# A minibinder against an HTH cro/C1-type domain-containing protein

A threonine near the end of a helix sits between a nonpolar patch and a valine-rich tail on the target, an HTH cro/C1-type domain-containing protein from Prosthecobacter sp. All structures and binding effects described here are computed, not measured.

Target sequence: MPFCYFTLKASRTAVRLRKLVQKGFKIRPVTLGQHLRSRRLVLKLTQVQAAERLNTLREHYERWERDEVAPTASFWPRLIGFLGSYPVAVQTPADQVLMARRIMGLSQFAFGRRIQVIAKNVREWEHGVAKPSPAMLAKVQQLVTDTPVVGLAAV

Starting 64-residue minibinder: MPNRLTEEEARELVRLIEEAKKDPEKIPEAHRLAMKLKPKMSPGTWDYIKFIIDVLFQRAAAAQ

Backbone model:
Amino acid sequence: MPFCYFTLKASRTAVRLRKLVQKGFKIRPVTLGQHLRSRRLVLKLTQVQAAERLNTLREHYERWERDEVAPTASFWPRLIGFLGSYPVAVQTPADQVLMARRIMGLSQFAFGRRIQVIAKNVREWEHGVAKPSPAMLAKVQQLVTDTPVVGLAAV
Amino acid sequence: MPNRLTEEEARELVRLIEEAKKDPEKIPEAHRLAMKLKPKMSPGTWDYIKFIIDVLFQRAAAAQ
């Protein structure tokens, strides 16, 4: 049975959605902000202390925690290091491209330059609109193996 | 479920994976350690580590 679905119907559905978000926040974070908050609390850090670890301002970190703004590509290696994990499933070629780009901390344009494609191709691969060819996926895989492993945090 | 790897466990796994990139004969050792540590990894961390190790196996097989 589906666990997470959204209907745009009346008050009963809205109450269920709020409860699912609350449970996800407590038990299984879903959004980046939920992952950040969960990790920060496990580490027993204030938002000021978490921002210091990420080399950013508290105000910026708060917005990430609230899911009000997405971090720029360059922050992703630090975010993965702080989280001690990569917070997204990696099962499709689209997931692999996105993960590779994020562990490198590159924009779609900069990532495209590394494998000699335009940013539009990278964007379409990441959204599942197009599939990278086997040759392109091999280039992405080569970049992953050339990049130091990140996201394993000590407790 | 958060990662529960110790600093030493994380460092050793990273070291072994980085060695396996240079020496395909080390890939099984990296895989065994990753499997041993899997219960202490978050699902996202496991997916990431498994992806890397699978790529290394695929490349080693292609080089044969």

That threonine is target T145. Binder helices 1 and 3 meet beside it, with Y48 and F51 of helix 3 covering the neighboring patch. Every substitution is made in the binder, and each variant is built on and compared with the current lead, initially the starting design.

## The N-terminal loop and the ends of helix 3

The first variant is R4→K + G44→S. Loop residue R4 grazes target V155, and G44 in helix 3 lies lightly against target Y86 and V88. Computed binding is essentially unchanged, so the starting design stays. K4 has no steady contact. S44 hydrogen-bonds to the target Y86 backbone and packs against P87, but binder T45 leaves target S85, which may cancel the gain.

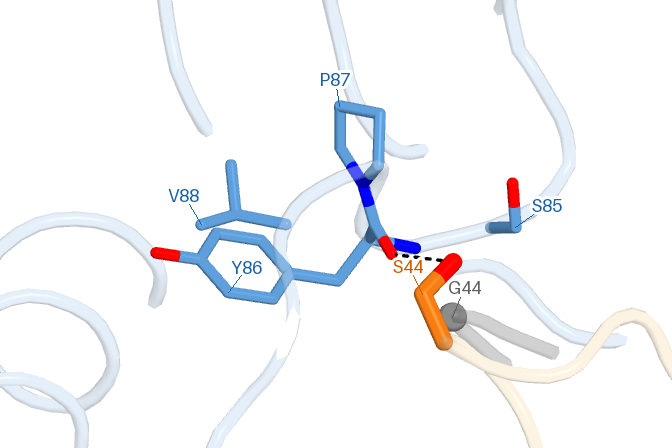
G44→S beside target S85, Y86, P87 and V88, with the old side chain gray, the new one orange and target residues blue. Here and below, any dashes link polar atoms that lie close in one sampled model; the description keeps to bonds found in a majority of the models.

M1→E + F57→R changes the N-terminus and helix 3, where neither original residue steadily touches the target. The pair is predicted to stabilize the complex greatly and becomes the current lead. E1 packs against target V42, while R57 makes no lasting contact. Binder R4 now rests on target R39, and binder S42 bonds to the target Y86 backbone, though N3, L13 and I17 lose contacts. An acid may ease the repulsion between those arginines, but neither substitution is tested alone.

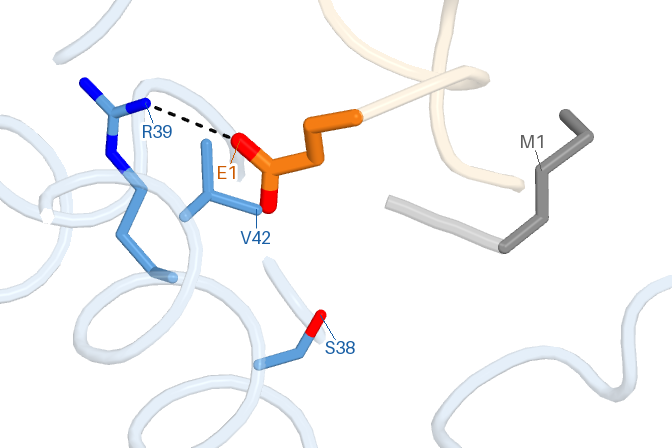
M1→E near target S38, R39 and V42.

R4→A + R59→E removes the arginine lying on target R39 and the helix 3 arginine that hydrogen-bonds to target T145. Computed binding goes down sharply. A4 only brushes target V155, and E59 only brushes target Q142 and T145. Binder E1 and S42 also lose their contacts, so the cost could arise at either site.

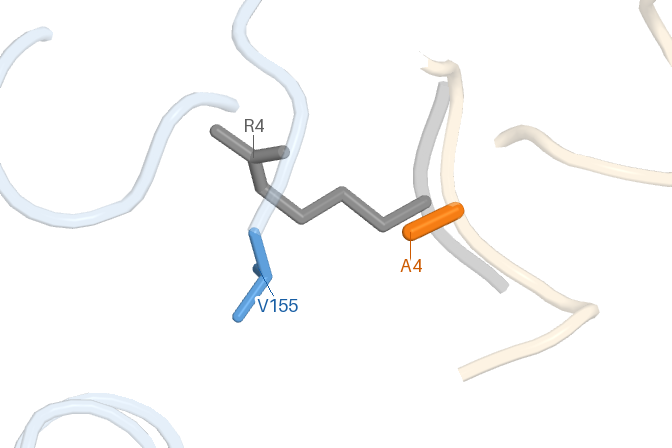
R4→A near target V155.

E1→Q + R59→N puts neutral amides in place of the glutamate on target V42 and the arginine bonded to target T145. A weaker binder is expected. Q1 and N59 barely reach target R28 and Q142, respectively, and binder S42 loses its bond. Lost charge at position 1 and shorter reach at 59 are both plausible causes.

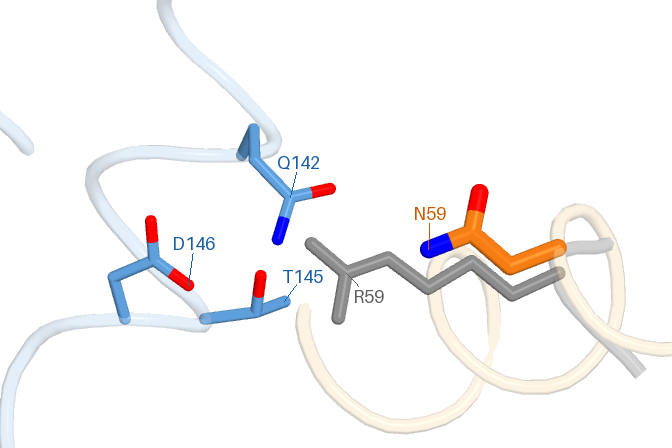
R59→N with target Q142, T145 and D146.

## Helix 1 and the N-terminus

V14→I + K21→R enlarges two helix 1 residues. V14 packs against target V149 and L152, while K21 rests on target T145 and hydrogen-bonds to the backbone of T145 and T147. The variant is predicted to diminish binding greatly. R21 keeps the bonds but not the packing, and I14 keeps only V149. Binder E18 and R59 lose their hydrogen bonds, suggesting that extra bulk shifts the fit.

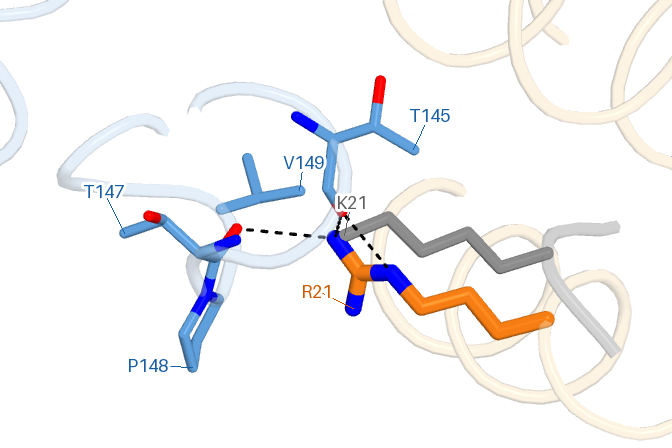
K21→R with target T145, T147, P148 and V149.

In E7→R + K21→S, the helix 1 residues replaced are a glutamate skimming target A154 and the lysine bonded to target T145 and T147. By the model, this variant is far less likely to bind, and it cannot be placed reliably on the target. Serine is probably too short to reach those backbone carbonyls, although R7 may contribute.

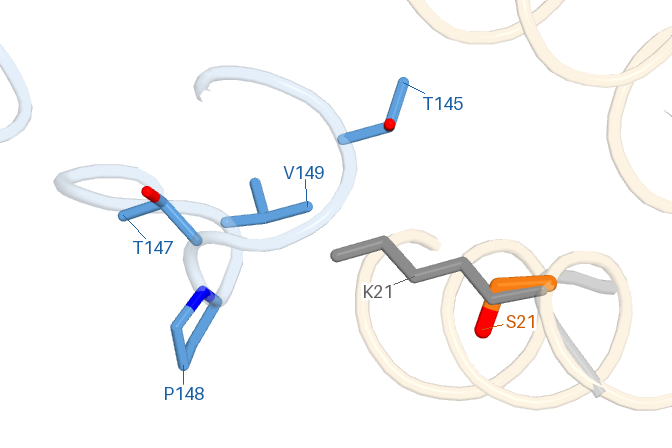
K21→S overlaid beside target T145, T147, P148 and V149.

E1→M + E7→D restores methionine where glutamate meets target V42 and shortens the side chain near target A154. Computed binding falls. M1 drifts toward target R28 and P29, and D7 remains peripheral. Binder R4 leaves target R39 and binder S42 loses its bond, despite gains at N3, A10 and L13. This fits a role for E1 in positioning the loop.

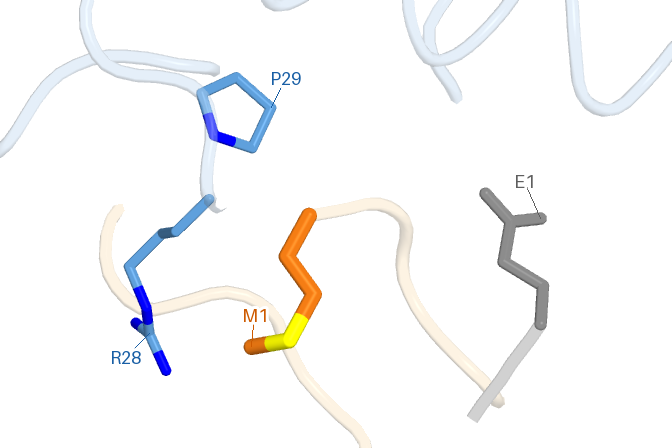
E1→M near target R28 and P29.

E1→K alone reverses the charge of the residue packed on target V42. It is predicted to destabilize the complex severely. K1 finds no steady partner, and binder R4 and S42 again lose their contacts. Another positive charge is probably unwelcome near target R39.

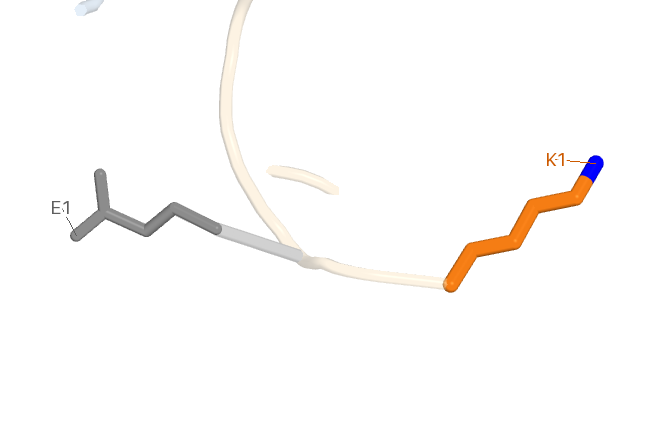
E1→K, with no target residue close enough to be drawn.

## Helix 3 and the target's loops

D47→G + Q58→K alters helix 3, where D47 packs against target V90 and bonds to its backbone, and Q58 has no steady contact. The result is expected to be a stronger binder and becomes the current lead. G47 scarcely touches V90, and K58 stays free of the target. The contacts do not explain the gain, and either substitution could be responsible.

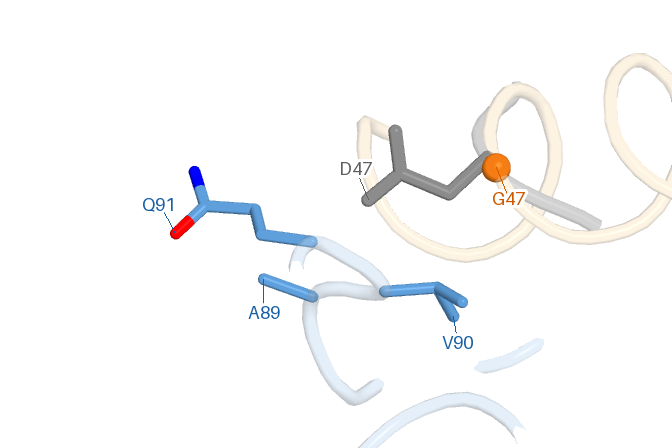
D47→G beside target A89, V90 and Q91.

E18→F + S42→I makes two hydrogen-bonding residues nonpolar: E18 in helix 1 bonds to the target V149 backbone, and loop residue S42 to that of target Y86. Computed binding drops steeply, and no reliable bound arrangement emerges. Neither new side chain can hydrogen-bond, which may leave target backbone groups without partners.

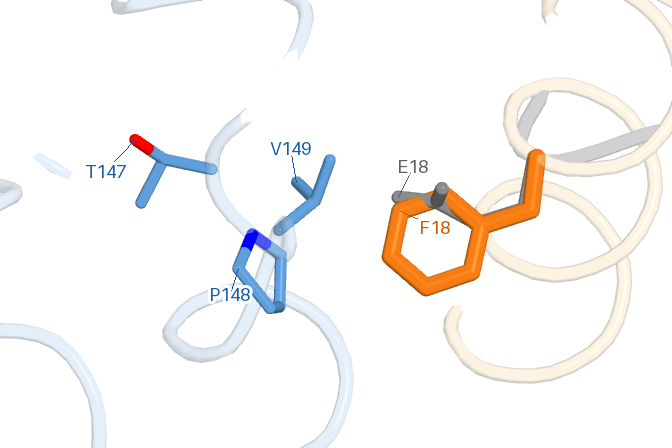
E18→F with target T147, P148 and V149.

I49→Q introduces an amide where helix 3 packs against target L152. The model finds this variant much less likely to bind. Q49 still touches L152, and binder Y48 gains packing on target V150. The cost probably comes from burying a polar group against leucine, since no contact is lost.

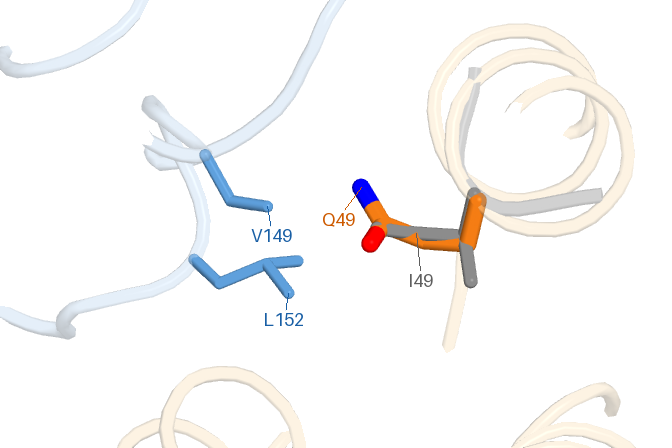
I49→Q with target V149 and L152.

P2→E + G44→S replaces a loop proline with no steady contact and the glycine lying lightly along target Y86 and V88 to V90. A much weaker binder is expected. E2 grazes target V42, and S44 packs against target P87. Binder R4, S42 and T45 lose hydrogen bonds to the target backbone, despite gains at N3, I17 and Y48. Serine was tolerated in the starting design, so the loss may reflect removal of the rigid proline or the current lead's different fit.

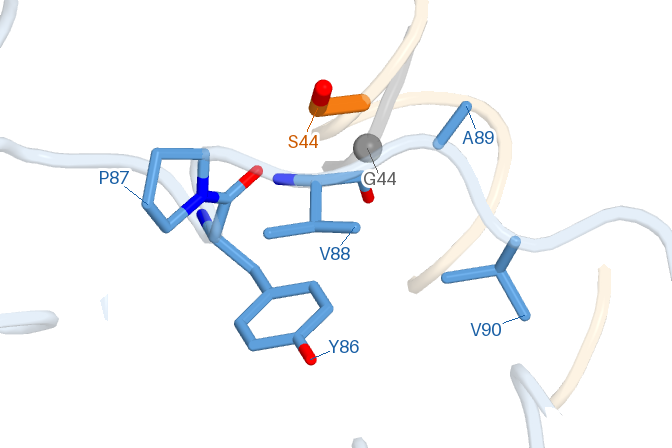
G44→S along target Y86, P87, V88, A89 and V90.

## Helices 1 and 3 around target T145

A10→F + K21→D enlarges the helix 1 alanine packed on target L152 and A153 and reverses the charge bonded to target T145 and T147. The pair is predicted to destabilize the complex greatly, leaving its geometry uncertain. Aspartate cannot donate hydrogen bonds to carbonyls, and phenylalanine may be too large for the space.

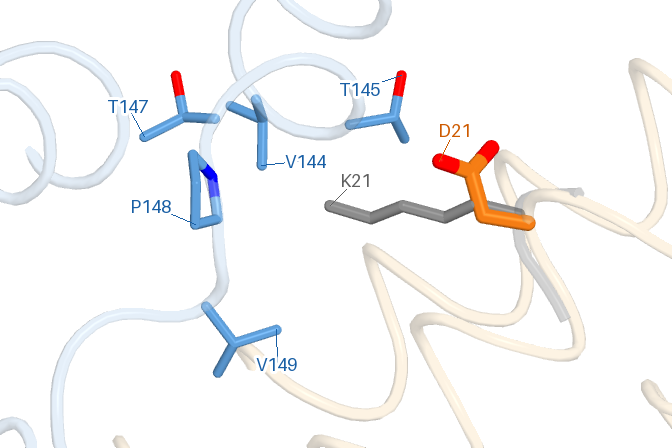
K21→D overlaid beside target V144, T145, T147 and V149.

K21→I + G44→D replaces the same backbone-bonding lysine along with the glycine next to target Y86 and V88. Computed binding goes far down, with no dependable placement. Isoleucine offers no hydrogen-bond donor, while aspartate may crowd the target loop.

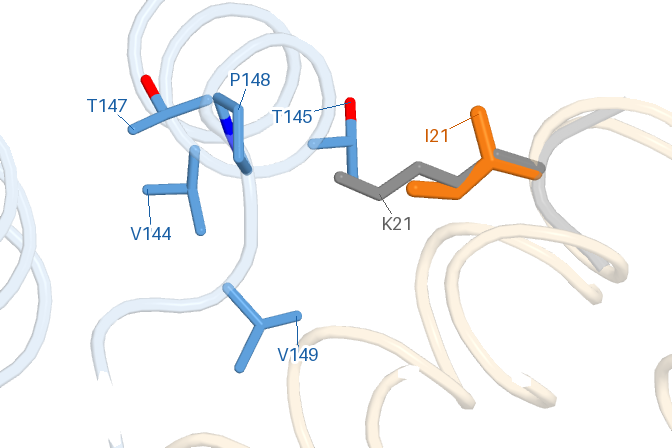
K21→I overlaid beside target V144, T145, T147 and V149.

I17→L + K21→A combines an isomer swap at a helix 1 residue grazing target V149 with truncation of the lysine at target T145 and T147. Binding is predicted to diminish drastically, and the model settles on no clear complex. The missing amine is the likelier cause, though position 21 is never changed alone.

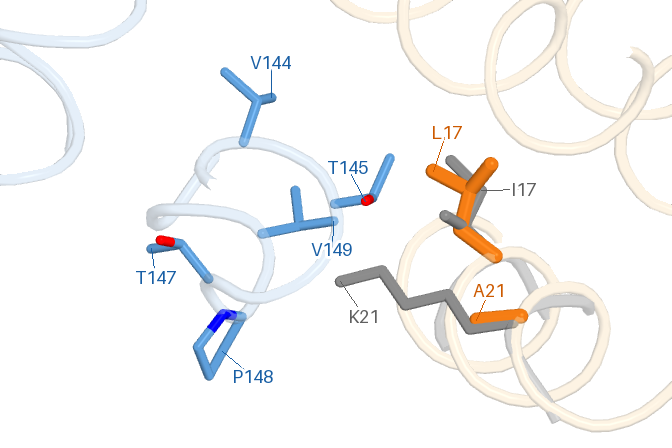
I17→L + K21→A overlaid beside target V144, T145, T147 and V149.

F51→N + L56→H makes helix 3 more polar. F51 packs against target Q96, M99, Q141 and V144, and L56 lightly touches target T145. This variant is far less likely to bind, by the model, and its position on the target is unresolved. Losing nonpolar cover over the patch is a plausible reason, with H56 possibly adding to it.

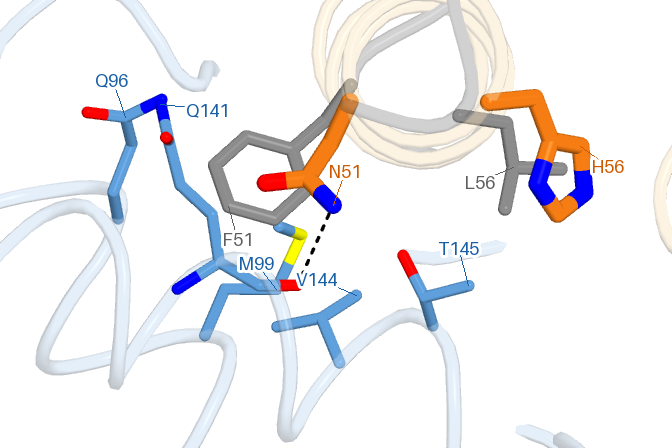
F51→N + L56→H with target Q96, M99, Q141, V144 and T145.

E18→M alone replaces the glutamate bonded to the target V149 backbone. Computed binding declines sharply. M18 makes no steady contact despite its similar length, which suggests that this position needs a hydrogen-bond acceptor.

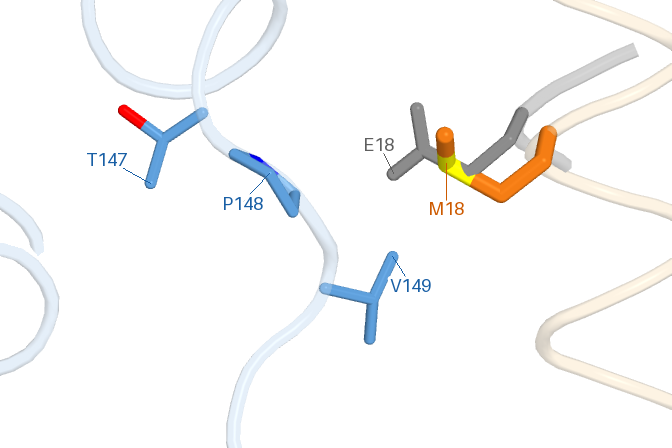
E18→M with target T147, P148 and V149.

F51→I exchanges the ring on target Q96, M99, Q141 and V144 for a smaller branched side chain. It is predicted to boost binding greatly and becomes the current lead. I51 keeps all those partners except M99. Binder Y48 gains target V144, and binder I52 and L56 pack against target T145, although K21's packing and R59's bond there are lost. A compact, still nonpolar residue probably lets helix 3 sit closer.

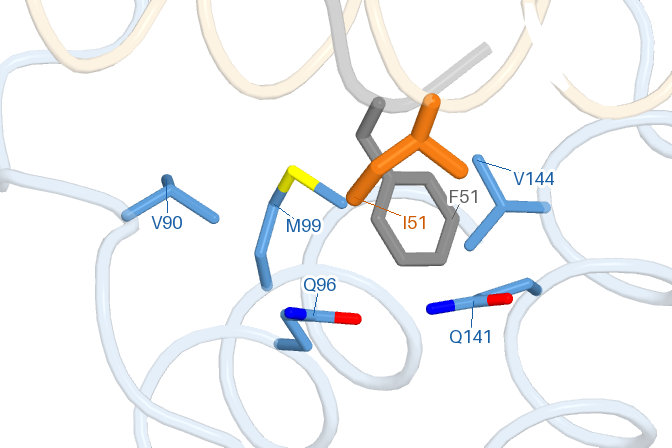
F51→I with target V90, Q96, M99, Q141 and V144.

## The resulting complex

The best design carries M1→E + D47→G + F51→I + F57→R + Q58→K. Its interface is modelled with confidence, and it is expected to be a much stronger binder than the starting design.

Final sequence: EPNRLTEEEARELVRLIEEAKKDPEKIPEAHRLAMKLKPKMSPGTWGYIKIIIDVLRKRAAAAQ

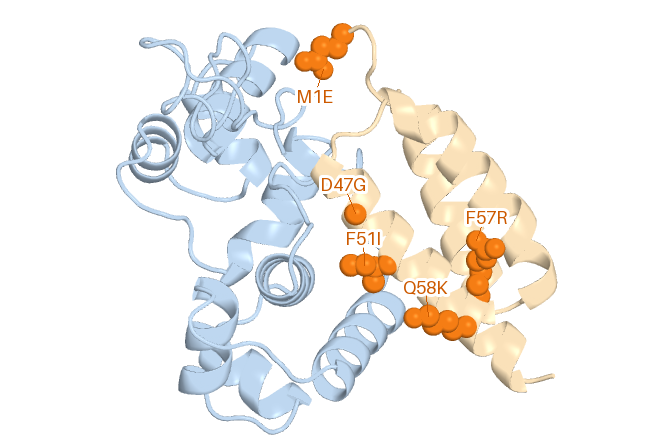
The whole final complex, with the target pale blue, the binder pale orange and side chains that differ from the start as orange spheres.

## What the target wants from a binder

The predictions favor a nonpolar helix 3 face. Binder Y48 covers target M99, I103, V144 and V149, I49 meets target L152, and I51, I52, V55 and L56 line the target's Q141 to T145 stretch. Isoleucine is preferred to phenylalanine at 51, and the small A10 and V14 appear to suit the target's tail.

Around this core, the model favors an acceptor at binder position 18 for the target V149 backbone and lysine at 21 for the target T145 and T147 carbonyls. Binder S42 and T45 bond to the target Y86 backbone. In the final complex, binder E1 and R59 form salt bridges with target R39 and D146, respectively, and binder R4 bonds to the target L83 backbone.

The predictions argue against a positive charge at binder position 1, a nonpolar residue at 18 and a polar one at 49. On evidence from paired substitutions only, they also disfavor replacing binder K21 or R59, or making position 51 polar.